# Side-chain edits in an antibody Fv against a SmpA/OmlA lipoprotein

The antibody Fv covers a surface of helices and adjoining loops, rich in charged and polar residues, on a bacterial lipoprotein SmpA/OmlA domain-containing protein.

Target sequence: MKRLLMALPLVFIVGCSGFATKTEGTKIKKESVLQIEPGTTTRQMIIDEFGEPSSVKTENGTEKMTYIFKEKKTPSYLGGLVENETRSKEETKTLEVTISDDVVRTFRFKSAEE

Starting design: VH: QVQLQESGPGLVKPSETLSLTCTVSGFVYEHLIIHWVRQAPGKGLEWLGVILRDGDTDYNTPFTSRLTISVDTSKNQFSLKLSSVTAADTAVYYCARTFFTRFSHWGQGTLVTVSS VL: EIVLTQSPDFQSVTPKEKVTITCRASQSVDSSLHWYQQKPDQSPKLLIKHASKLASGIPSRFSGSGSGTDFTLTINSLEAEDAATYYCQQLDDDQITFGQGTKLEIK

All structures and binding effects described here are inferred by computation, not observed in experiments. Numbering is sequential along each chain. Each mutant is built on and compared with the template, the best design so far, and its edits carry forward only where stated.

## 1. Heavy-chain glutamate 30 to lysine

This CDR-H1 glutamate has no stable contact with the target. The mutant is predicted to bind better and becomes the template. The lysine also makes no lasting contact, although heavy-chain Thr101 now rests against target Lys29. The contacts do not directly explain the gain.

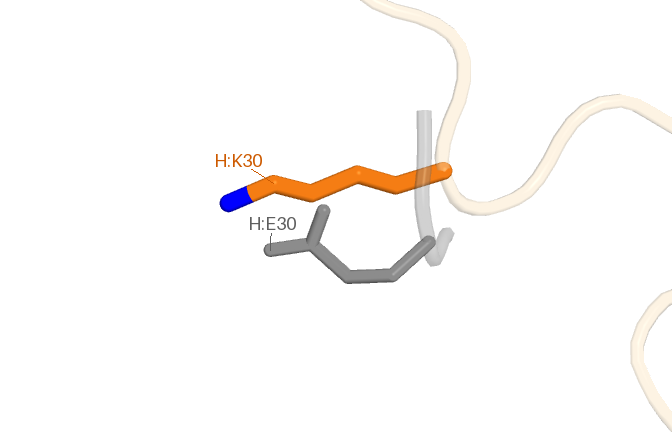
Heavy-chain glutamate 30 (gray) to lysine (orange), with no target residue (blue in other close-ups) near enough to draw. Dashes in these pictures mark polar contacts in a single prediction; a bond that most other predictions lack is treated as absent in the text.

## 2. Heavy-chain histidine 31 to lysine

The neighboring CDR-H1 histidine likewise lacks a steady partner. Predicted binding is essentially unchanged. The lysine reaches target Glu37, but heavy-chain Thr101 leaves target Lys29, and the two changes may cancel.

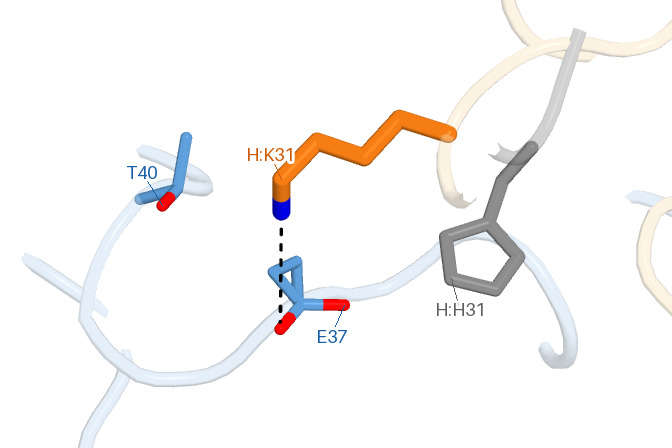
Heavy-chain histidine 31 to lysine, with target Glu37 and Thr40.

## 3. Heavy-chain phenylalanine 100 to asparagine

This CDR-H3 phenylalanine lies against target Ser32, Gln35 and Glu49, with a backbone hydrogen bond to Gln35. By the model, the mutant is far less likely to bind. No reliable complex emerges, probably because a small amide cannot replace the ring's broad packing surface.

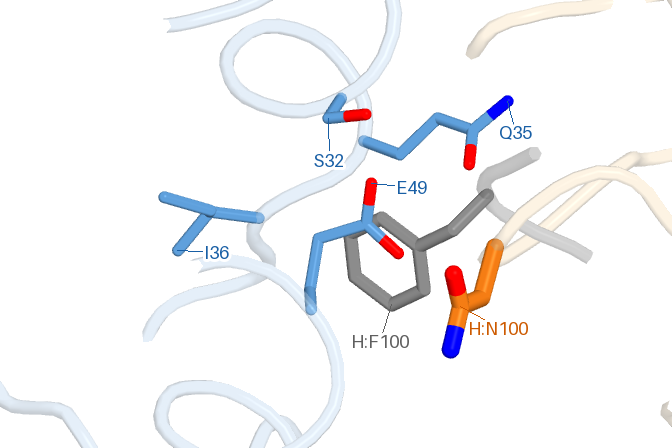
Heavy-chain phenylalanine 100 to asparagine, with target Ser32, Gln35, Ile36 and Glu49.

## 4. Light-chain aspartate 30 to valine

In CDR-L1, the aspartate touches target Thr26 and hydrogen-bonds to the backbone of target Lys27. The mutant is predicted to bind worse. Valine keeps the packing but cannot form the hydrogen bond, the likely cost. At target Lys29, light-chain Ser32 gains contact while heavy-chain Thr101 loses it.

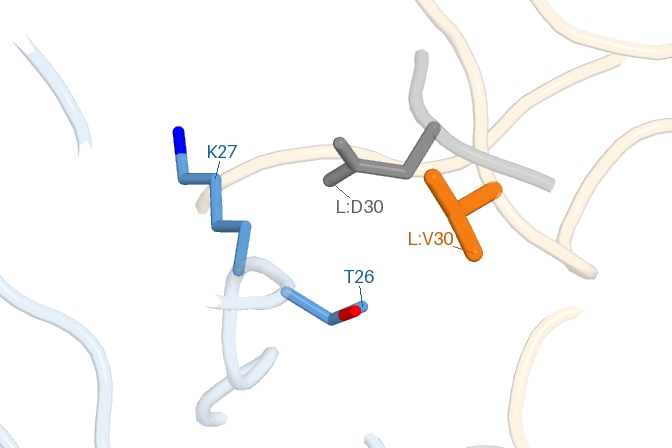
Light-chain aspartate 30 to valine, with target Thr26 and Lys27.

## 5. Heavy-chain phenylalanine 99 to tyrosine

This CDR-H3 ring rests on target Met45. With tyrosine, predicted binding is far worse. The model cannot place the antibody with confidence, suggesting that this nonpolar contact tolerates the added hydroxyl poorly.

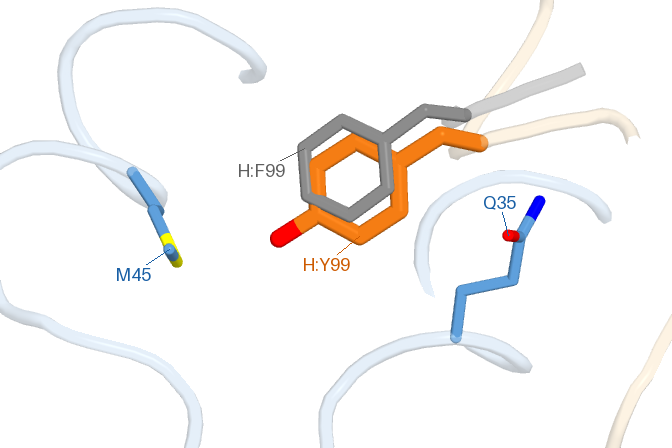
Heavy-chain phenylalanine 99 to tyrosine, with target Gln35 and Met45.

## 6. Heavy-chain phenylalanine 99 to aspartate

Here the ring on target Met45 is exchanged for a short acid. The model finds this mutant less likely to bind. Aspartate only grazes target Gln35, and heavy-chain Thr101 loses target Lys29. Missing hydrophobic contact with the methionine is the probable cause.

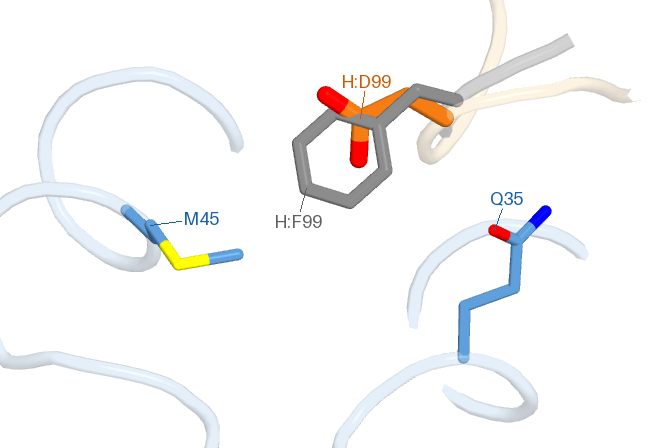
Heavy-chain phenylalanine 99 to aspartate, with target Gln35 and Met45.

## 7. Light-chain aspartate 30 to asparagine

The aspartate that engages target Thr26 and the Lys27 backbone becomes an amide of similar size. Binding is predicted to be worse. Asparagine merely brushes both residues, so a similar shape seems insufficient without the hydrogen bond to this loop.

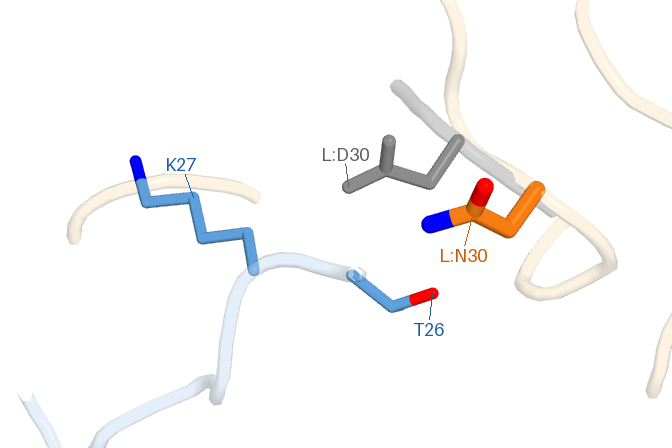
Light-chain aspartate 30 to asparagine, with target Thr26 and Lys27.

## 8. Light-chain aspartate 93 to lysine

This CDR-L3 aspartate makes a backbone hydrogen bond to target Glu31, with the two negative charges close together. The mutant is much less likely to bind, by the model. No dependable binding geometry is found. Although lysine might complement the glutamate, repulsion from nearby target Lys27 may outweigh that attraction.

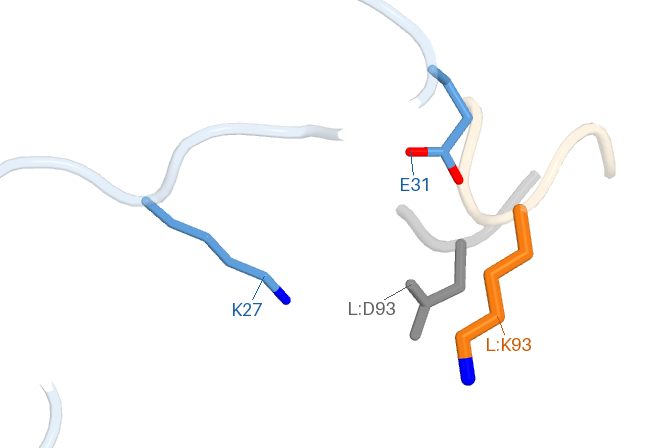
Light-chain aspartate 93 to lysine, with target Lys27 and Glu31.

## 9. Heavy-chain threonine 101 to serine, light-chain aspartate 30 to tryptophan and light-chain isoleucine 96 to leucine

The CDR-H3 threonine touches target Lys29, the aspartate engages target Thr26 and Lys27, and the CDR-L3 isoleucine has no stable contact. The combination is predicted to bind better, and all three edits enter the template.

The serine hydrogen-bonds to target Glu49. The tryptophan covers target Thr26, Lys27 and Phe69 and hydrogen-bonds to the Gly25 backbone, while the leucine finds no steady partner. Heavy-chain Phe100 gains target Ile36, and light-chain Leu91 loses its packing against target Glu31. The broad indole and new hydrogen bonds plausibly help, but no single edit can be credited.

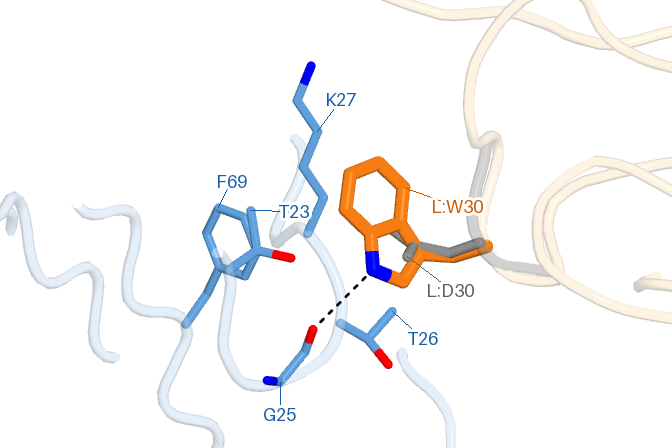
Light-chain aspartate 30 to tryptophan, with target Gly25, Thr26, Lys27 and Phe69.

## 10. Light-chain tryptophan 30 to threonine

The tryptophan spans target Gly25, Thr26, Lys27 and Phe69. Its replacement makes predicted binding far worse. Threonine holds none of these contacts. Light-chain Lys49 and His50 lose bonds to target Asp48, and light-chain Asp93 loses one to target Glu31, although heavy-chain Asp54 gains a salt bridge with target Lys30. The indole appears to help seat the whole light chain.

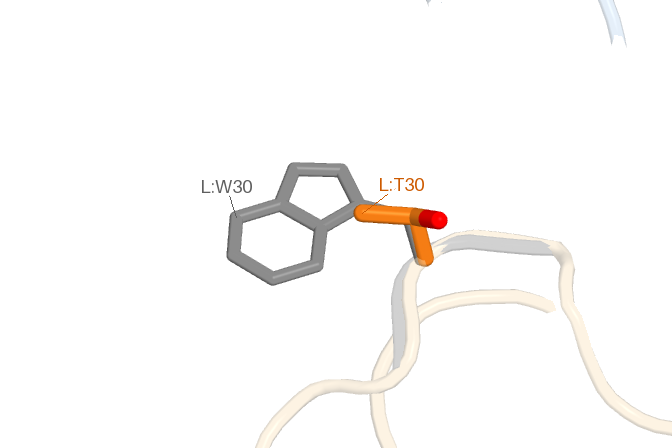
Light-chain tryptophan 30 to threonine, with the old binder superimposed on the new pose and no target residue near enough to draw.

## 11. Light-chain aspartate 94 to asparagine

This CDR-L3 aspartate sits near the like charge of target Glu31. By the model, the mutant is more likely to bind, and it becomes the template. Asparagine makes a backbone hydrogen bond to that glutamate, presumably helped by the removal of repulsion.

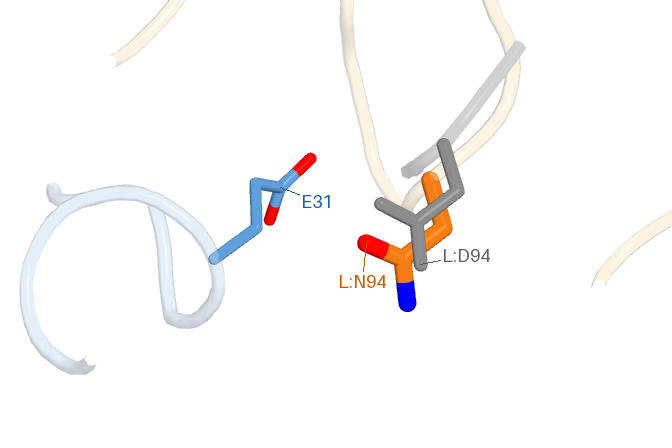
Light-chain aspartate 94 to asparagine, with target Glu31.

## 12. Heavy-chain phenylalanine 103 to leucine

This CDR-H3 ring makes no persistent target contact. The mutant is predicted to bind about as well as the template. Leucine makes none either, consistent with a position that contributes little directly.

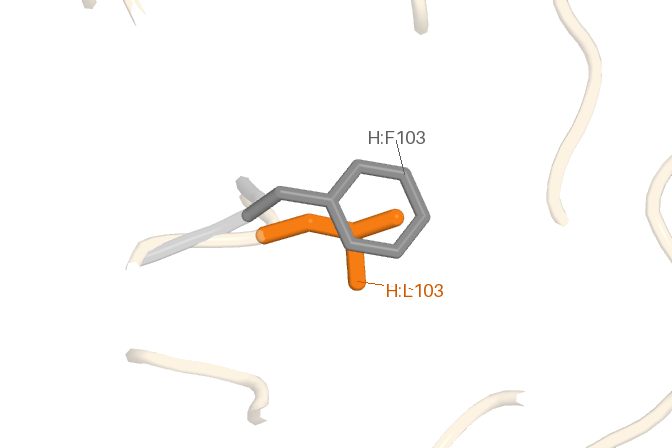
Heavy-chain phenylalanine 103 to leucine, with no target residue near enough to draw.

## 13. Light-chain histidine 50 to asparagine

The CDR-L2 histidine lies against target Asp48 and Glu49 and hydrogen-bonds to the Asp48 backbone. Worse binding is predicted for the mutant. Asparagine retains the hydrogen bond but loses the packing, suggesting that the ring's surface matters.

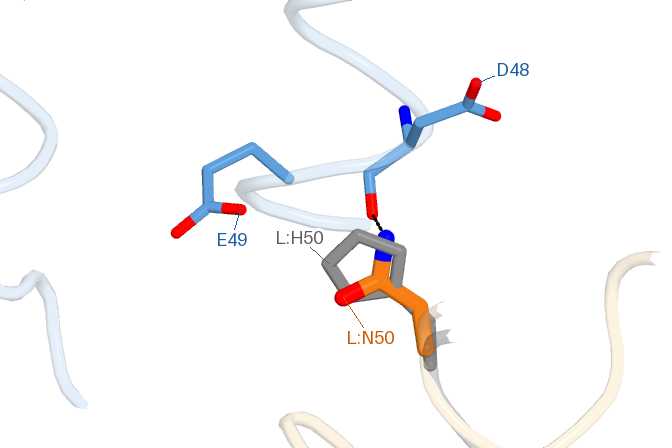
Light-chain histidine 50 to asparagine, with target Asp48 and Glu49.

## 14. Heavy-chain phenylalanine 99 to arginine

A long, positive side chain replaces the ring on target Met45. The mutant is predicted to bind far worse. Arginine only skims target Gln35 and Met45. Together with the tyrosine and aspartate mutants, this points to a preference for a nonpolar side chain.

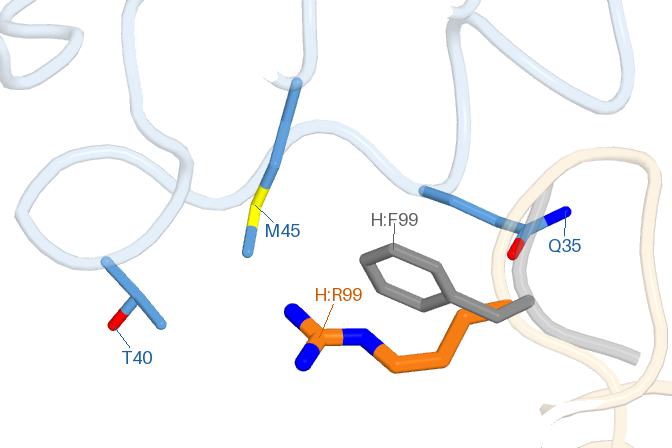
Heavy-chain phenylalanine 99 to arginine, with target Gln35, Thr40 and Met45.

## 15. Heavy-chain serine 101 to histidine

The CDR-H3 serine hydrogen-bonds to target Glu49. With histidine, the model rates binding as far less likely. It yields no trustworthy complex, perhaps because a site that accommodates serine or threonine is too tight for a ring.

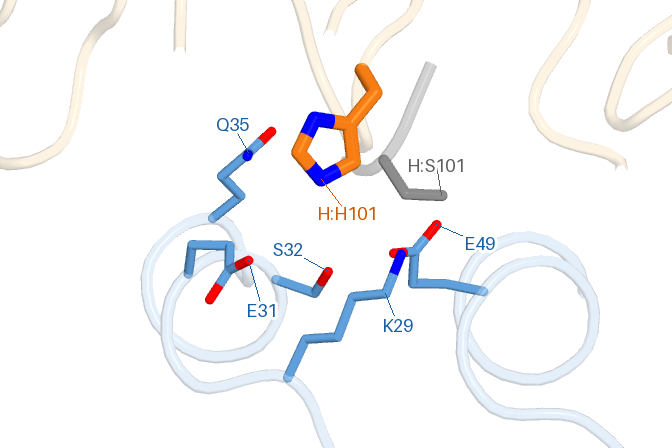
Heavy-chain serine 101 to histidine, with target Lys29, Glu31, Ser32, Gln35 and Glu49.

## 16. Light-chain lysine 49 to histidine

This framework lysine forms a salt bridge with target Asp48. The mutant is predicted to bind better and becomes the template. Histidine scarcely reaches the aspartate, but heavy-chain Thr98 gains a backbone hydrogen bond to target Gln35, and heavy-chain Phe100 adds target Thr41 and Met45. Closer seating of CDR-H3 may more than repay the lost salt bridge.

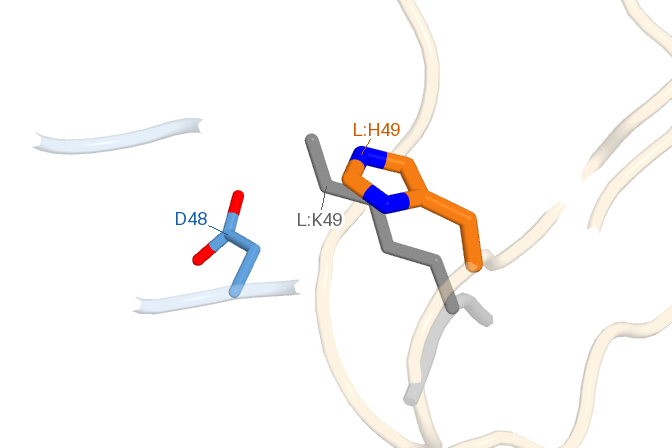
Light-chain lysine 49 to histidine, with target Asp48.

## 17. Light-chain asparagine 94 to histidine

The CDR-L3 asparagine has a backbone hydrogen bond to target Glu31. Predicted binding stays about the same, so the template stands. Histidine keeps the bond and adds packing against the glutamate, suggesting that avoiding negative charge matters more here than extra contact.

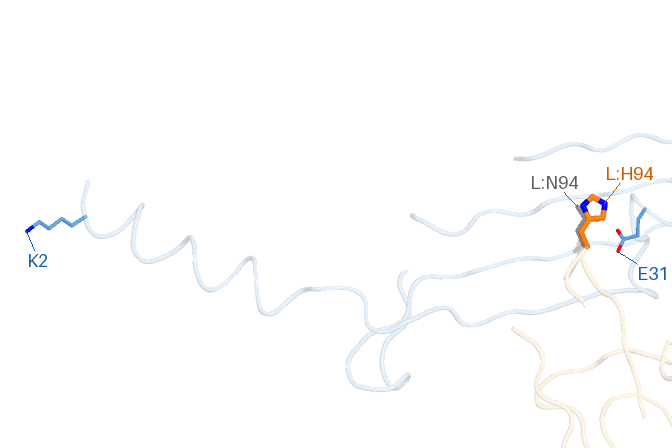
Light-chain asparagine 94 to histidine, with target Lys2 and Glu31.

## The resulting design and the target's preferences

The best design overall is mutant 16: VH: QVQLQESGPGLVKPSETLSLTCTVSGFVYKHLIIHWVRQAPGKGLEWLGVILRDGDTDYNTPFTSRLTISVDTSKNQFSLKLSSVTAADTAVYYCARTFFSRFSHWGQGTLVTVSS VL: EIVLTQSPDFQSVTPKEKVTITCRASQSVWSSLHWYQQKPDQSPKLLIHHASKLASGIPSRFSGSGSGTDFTLTINSLEAEDAATYYCQQLDDNQLTFGQGTKLEIK

It carries heavy-chain Lys30 and Ser101 with light-chain Trp30, His49, Asn94 and Leu96. It is predicted to bind far better than the starting design, through a confidently modelled interface.

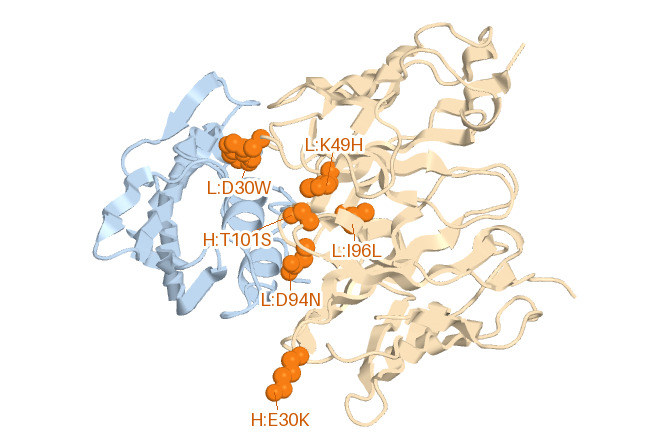
The final complex, with the target pale blue, the binder pale orange and side chains that differ from the start as orange spheres.

The predictions favor an interface built around CDR-H3. Heavy-chain Phe99 supplies a nonpolar ring for target Met45, and heavy-chain Phe100 spreads across target Ser32, Gln35, Ile36, Thr41, Met45 and Glu49. A small hydroxyl side chain suits heavy-chain position 101, where serine hydrogen-bonds to target Lys29, Ser32 and Glu49.

On the light chain, they favor rings that both pack and hydrogen-bond to the target backbone: Trp30 at the target's Gly25 loop and His50 at target Asp48. A neutral residue suits light-chain position 94, beside target Glu31. Complementary charges complete the modelled interface, pairing light-chain Asp92 and Asp93 with target Lys27, light-chain Lys53 with target Asp48, and heavy-chain Asp54 and Asp56 with target Lys30.

The predictions argue against polar or charged replacements at heavy-chain positions 99 and 100, bulk at heavy-chain position 101, smaller side chains at light-chain positions 30 and 50, positive charge at light-chain position 93, and negative charge at light-chain position 94.